# Nanobody variants against a Pseudoduganella PEP-CTERM protein

The nanobody covered a surface of strands and adjoining loops on a PEP-CTERM protein-sorting domain-containing protein from Pseudoduganella. This surface offered both hydrophobic side chains and exposed backbone. All structures and changes in binding were computed, and none was checked experimentally.

Target sequence: MKLFSKLAAAAVCALAASTASADFLDSHISFHNDVIYHSFILEQSGGLTAWTDSYGLDPADPANFDPIVSLWREGVLVASNDDNDSIRPGEQGIYDAGFIAYGLTPGSYLFTISAYDNFALGTTLGAGFLRDGETPIVLANWCEPAGVCNPGEFVRLNWAVTPVPEPTTWAMLAAGLALAGAAARRRRG

Starting nanobody: EVQLLESGGGEVQPGGSLRLSCAASGFTLSRYMMSWYRQAPGKQREWVSVITKAGSIKYAESVKGRFTISRDNAKNTLYLQMSSLRAEDTAVYYCVRIDYSPHYTVPEELEYWGQGTLVTVKP

Folding the sequences together gives this model.
């Protein structure tokens, strides 16, 4: 279970120097107007890099739907992107999403993932999404606007967090436990 | 420099019509998601309508069937045609550019707001 793996990695990192951590979400949508919601806790101030790699490398025959990814804090938009294949070149298709968010504070964050062009309507989550209220269409019977018909339902969202530890904590963790944190991060992905 | 200049507000009787315009400069309007927001006295800002880069349109339920958003790409101008106006439509109306394309941002860079134009529907 993803939570148990995350807790094991977090326990090891709590004893080690603060380093970058990575995680991912595999998920799916069934309908053109579905929105995936995934929350996580940011433990320390830092940056976050997010990217999808599920669209497929051949734009004439993509594997899955064209994703839009947004990051929210307390219902307010932090970052959003619909097309960015530059985060992991050669691994992302041209319509995969990605962004780098800087200066994040500790707390609860929320990812949303939707199919193009089901954009968030504004910078508050409560404003909703473009296709809210439409009669759901299964992806097998749907065409993306200006895109491929019958896209696959799968999406993978990856993200990596780069915390900025306090100087005292950094000195203590660097002296003894940096290796354990790197090992736990590697096993998590 | 990015600028959004709203015009076309004024006083109108209930049931009347107004057309708001938003002249954009410093960027190509059709490359962005464009919205109308409004703020009545003493209330929070309320989303009204949006047009996406691809031309998809959505309205808030409170204005659906009465308001029409459109754009003229040759004039770099966004419009809101308002009809069947009611007292509760009285507000300052804002043109807003929303940019979901940046590789990163802070929230203040995601939205660019115009100065607003006042619409008053007489009681």

Numbering is sequential along each chain and follows no antibody scheme. All replacements were in the nanobody, and each trial was compared with the parent sequence, the best design up to that point.

## Trial 1

The replacements were M to V at position 33, K to R at 58, I to N at 98 and T to D at 105. M33 had packed against target F119 and L121, K58 against target L121 and L130, and T105 against target A79, while I98 grazed target L121 and G122. The combination was predicted to be deleterious. No reliable pose emerged, leaving the cause unresolved.

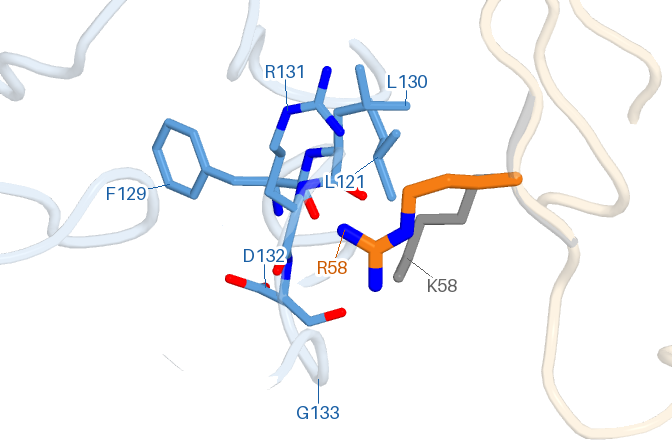
K to R at position 58, overlaid on the parent pose near target L121 and L130, with the old side chain gray, the new orange and target residues blue. In every panel, a dashed line is a polar contact in that particular model; only those that persist from model to model count as bonds in the text.

## Trial 2

K to N at position 58 accompanied Y to H at 104. K58 had hydrogen-bonded to the target backbone at L130 and D132, and Y104 had rested on target I100 and Y102. The predicted effect was deleterious. The pose was uncertain, but both shorter side chains may have covered less hydrophobic surface.

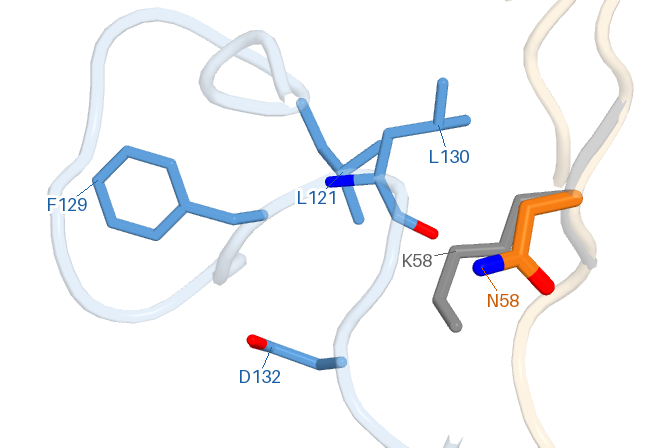
K to N at position 58, overlaid on the parent pose near target L130 and D132.

## Trial 3

This trial combined S to L at position 56, K to F at 58, I to H at 98 and H to T at 103. S56 had hydrogen-bonded to target D117, and H103 to target N84 and I100; K58 and I98 bordered target L121. The set was predicted to be deleterious. Without a dependable pose, no replacement could be singled out.

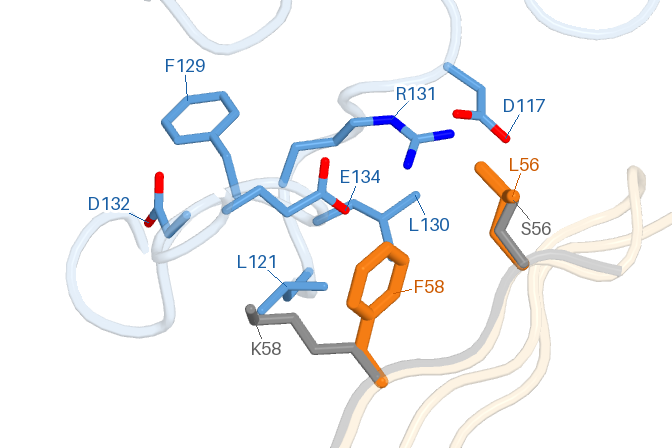
K to F at position 58 and S to L at 56, overlaid on the parent pose near target D117 and L130.

## Trial 4

S to T at position 56 was paired with Y to Q at 100. S56 had contacted target D117, while Y100 lay against target S80 and F119 and hydrogen-bonded to the target A120 backbone. A deleterious effect was predicted. The pose was unresolved, although losing an aromatic ring beside target F119 may have contributed.

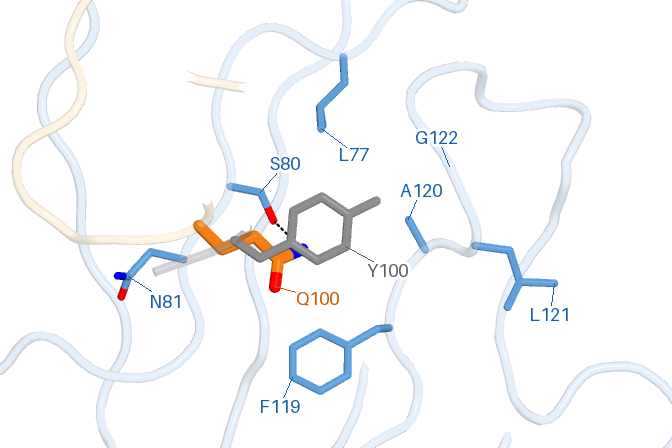
Y to Q at position 100, near target S80, F119 and A120.

## Trial 5

Y to H at position 100 was tested alone, shrinking the ring that met target S80, F119 and A120. It was predicted to be deleterious. No trustworthy pose was available to explain why.

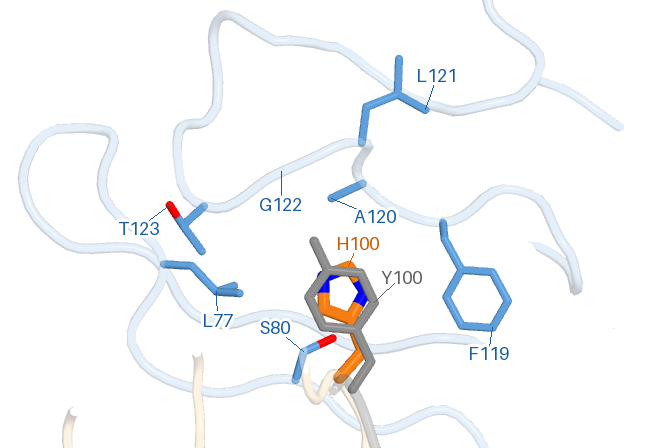
Y to H at position 100, near target S80, F119 and A120.

## Trial 6

M to F at position 33 altered the CDR1 residue lying against target F119 and L121. The prediction was deleterious. New contacts could not be assigned, but a rigid ring may have fitted less readily than flexible methionine.

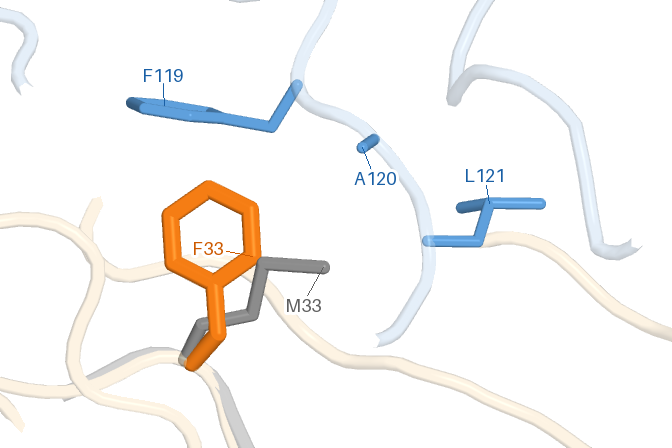
M to F at position 33, overlaid on the parent pose near target F119 and L121.

## Trial 7

Y to H at position 100 was combined with P to L at 102. Y100 had contacted target S80, F119 and A120, whereas P102 only brushed target N81. The pair was predicted to be strongly beneficial, and the variant became the parent sequence.

H100 kept those partners, adding a hydrogen bond to target S80 and a backbone pairing with target D82. The L102 backbone hydrogen-bonded to target N81. Since histidine alone had been unfavorable, its benefit appeared to depend on the second replacement. Proline restricts the backbone and lacks an amide hydrogen, so removing it may have let CDR3 settle against the target.

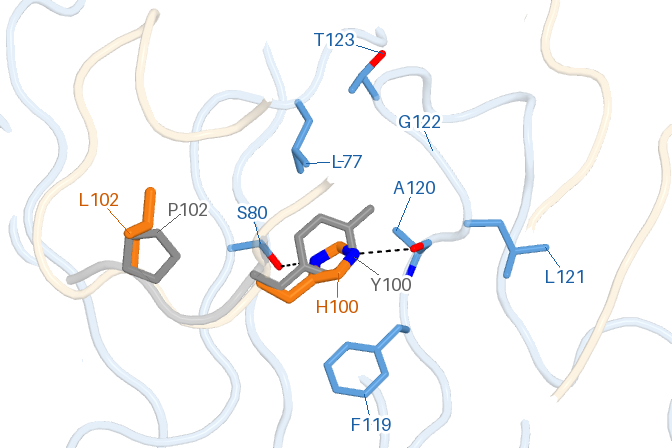
Y to H at position 100 and P to L at 102, with target S80, F119 and A120.

## Trial 8

The replacements were V to L at position 50, H to Y at 100, L to T at 102 and E to W at 108. V50 had touched target L121, H100 and L102 had bonded along target S80 to D82, and E108 had no stable partner. The result was predicted to be strongly deleterious. No pose was established, but disruption of those CDR3 bonds was one plausible cause.

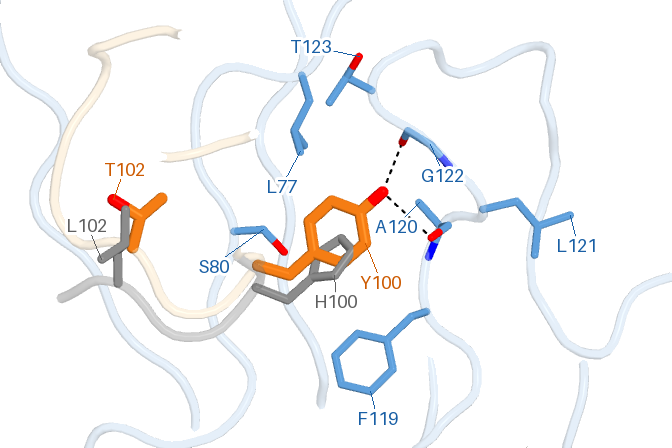
H to Y at position 100 and L to T at 102, with target S80 and F119.

## Trial 9

S to R at position 101 accompanied Y to V at 104. The S101 backbone had bonded to target N81, and Y104 had covered target I100 and Y102. A strongly deleterious effect was predicted. Both positions kept their partners, and H100 lost its packing against target A120, a small difference that poorly explained the outcome.

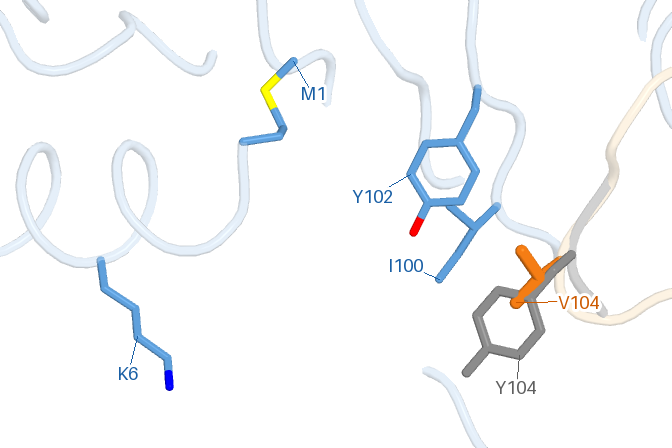
Y to V at position 104, near target I100 and Y102.

## Trial 10

I to L at position 98 moved the branch point of a side chain touching target G122 and T123. This was predicted to be deleterious. L98 reached only target G122, suggesting that isoleucine's shape suited this loop better.

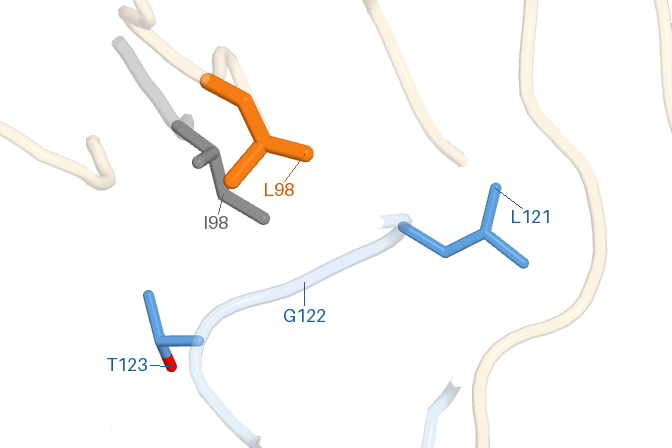
I to L at position 98, near target G122 and T123.

## Trial 11

S to R at position 56 lengthened a CDR2 residue that now rested on target L130. Predicted to be strongly beneficial, the replacement was carried forward.

R56 retained that contact and formed a salt bridge with target E134, despite the like charge of target R131 nearby. Nanobody framework residues Y37 and W113 also gained contacts with target T123. The longer side chain probably helped through charge pairing, fuller coverage of target L130, or both.

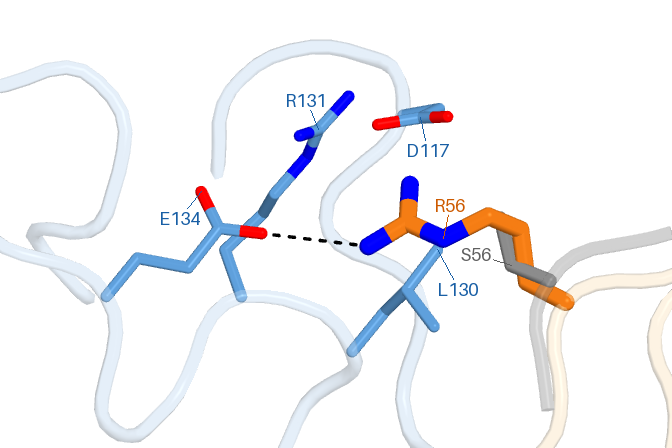
S to R at position 56, near target L130, R131 and E134.

## Trial 12

This trial combined R to Y at position 56, T to V at 105, V to S at 106 and L to F at 110. R56 had engaged target L130 and E134, T105 target A79 and the neighboring strand's backbone, V106 target Y102, and L110 target L77 to A79. The predicted effect was strongly deleterious. Most contacts survived, but the salt bridge disappeared and nanobody Y104 left target Y102; either loss may have contributed.

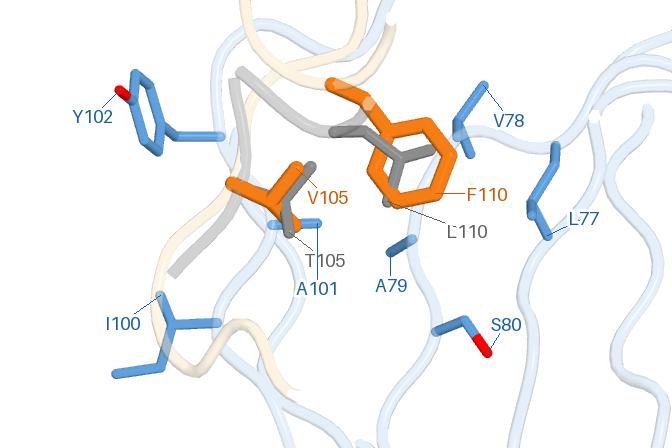
T to V at position 105 and L to F at 110, near target L77, A79 and A101.

## Trial 13

H to Y at position 100 was paired with H to G at 103. H100 had bonded to target S80, D82 and A120, while H103 touched target N84 and paired with the target I100 backbone. Together they were predicted to be strongly deleterious. The pose was uncertain; tyrosine may have crowded its site, or glycine loosened CDR3.

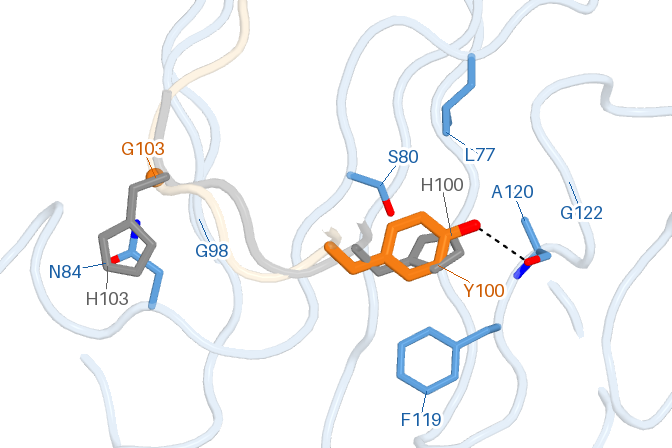
H to Y at position 100 and H to G at 103, near target S80, N84 and F119.

## Trial 14

H to R at position 100 came with E to S at 111. H100 had sat against target S80 and F119, and E111 against target T123. The prediction was strongly deleterious. No reliable contacts were obtained, although arginine seemed unlikely to reproduce the fit of a compact ring.

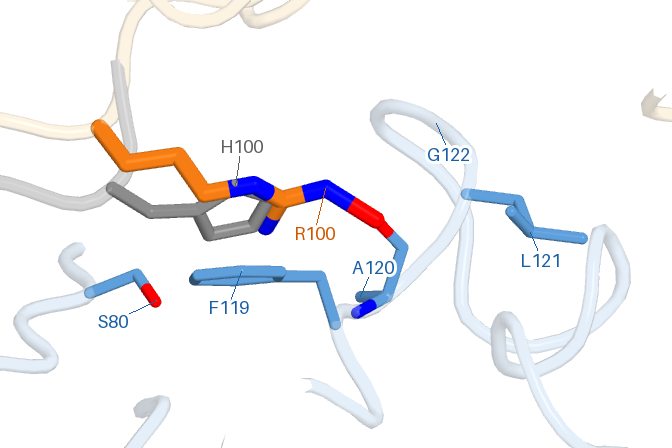
H to R at position 100, near target S80 and F119.

## Trial 15

The replacements were M to L at position 33, H to Y at 100, Y to I at 104 and P to D at 107. M33 and H100 had shared target F119, while Y104 and, marginally, P107 touched target Y102. The variant was predicted to be strongly deleterious. Like the other variants that replaced H100, it lacked a dependable pose, which implicated that position without isolating it.

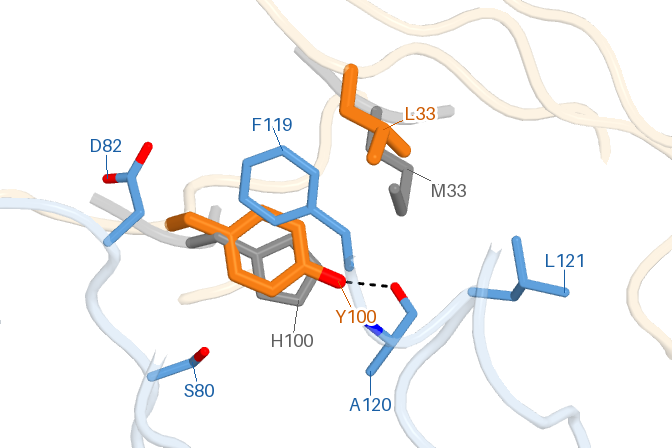
H to Y at position 100 and M to L at 33, near target S80, F119 and L121.

## Trial 16

M to L at position 33 was tested alone, at the contact with target F119 and L121. It was predicted to be deleterious. L33 kept only target L121, and new hydrogen bonds from nanobody S35 and K58 to the target backbone did not compensate. Methionine's unbranched reach probably let it span both partners.

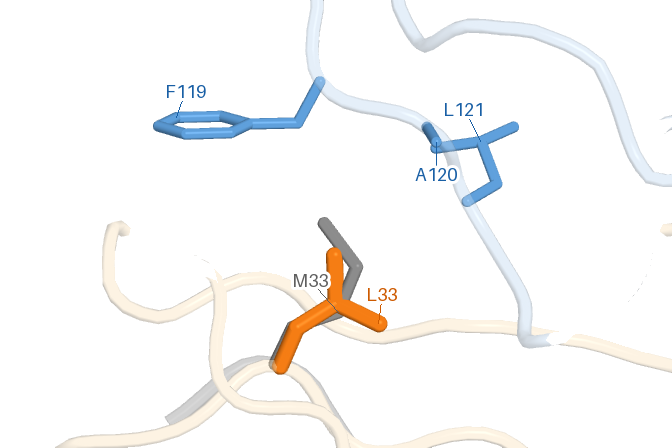
M to L at position 33, near target F119 and L121.

## Trial 17

This trial combined R to L at position 56, Y to V at 104, T to A at 105 and E to D at 111. R56 had contacted target L130 and E134, Y104 target I100 and Y102, T105 target A79, and E111 target T123. The set was predicted to be beneficial and was retained.

L56 packed against target L130 without a salt bridge. A105 added target A101 and preserved the backbone pairing with target I100 and Y102. V104 kept only target Y102, and D111 made little contact. Better hydrophobic fit may have outweighed the losses, but no single replacement could be credited.

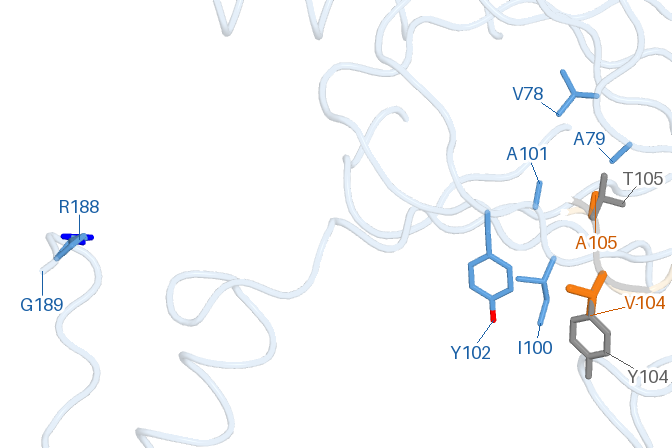
T to A at position 105 and Y to V at 104, near target A79, A101 and Y102.

## What the predictions favored

The trial 17 variant was the best overall, with a confidently modelled interface and a predicted ranking far above the start. It differed from the start by L56, H100, L102, V104, A105 and D111.

Final nanobody: EVQLLESGGGEVQPGGSLRLSCAASGFTLSRYMMSWYRQAPGKQREWVSVITKAGLIKYAESVKGRFTISRDNAKNTLYLQMSSLRAEDTAVYYCVRIDHSLHVAVPEELDYWGQGTLVTVKP

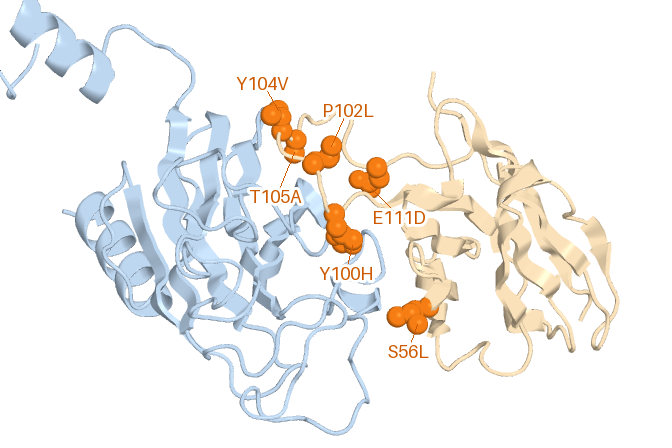
The final complex, with the target pale blue, the nanobody pale orange and side chains that differ from the start as orange spheres.

The predictions favored a CDR3 that paired with the target backbone through nanobody positions 100, 103 and 105. Position 100 suited a compact, hydrogen-bonding histidine against target S80 and F119, provided leucine replaced proline at 102. Alanine sufficed at 105.

Along the target loop from F119 to T123, flexible methionine was preferred at nanobody position 33 and isoleucine at 98, while nanobody W47, V50 and K58 surrounded target L121. Beside target L130, position 56 favored arginine over serine and accommodated leucine in combination.

The predictions argued against phenylalanine or leucine at 33, leucine at 98, and histidine at 100 with proline still at 102. Replacing K58 or the established H100 was also consistently unfavorable, although both were only replaced alongside other residues.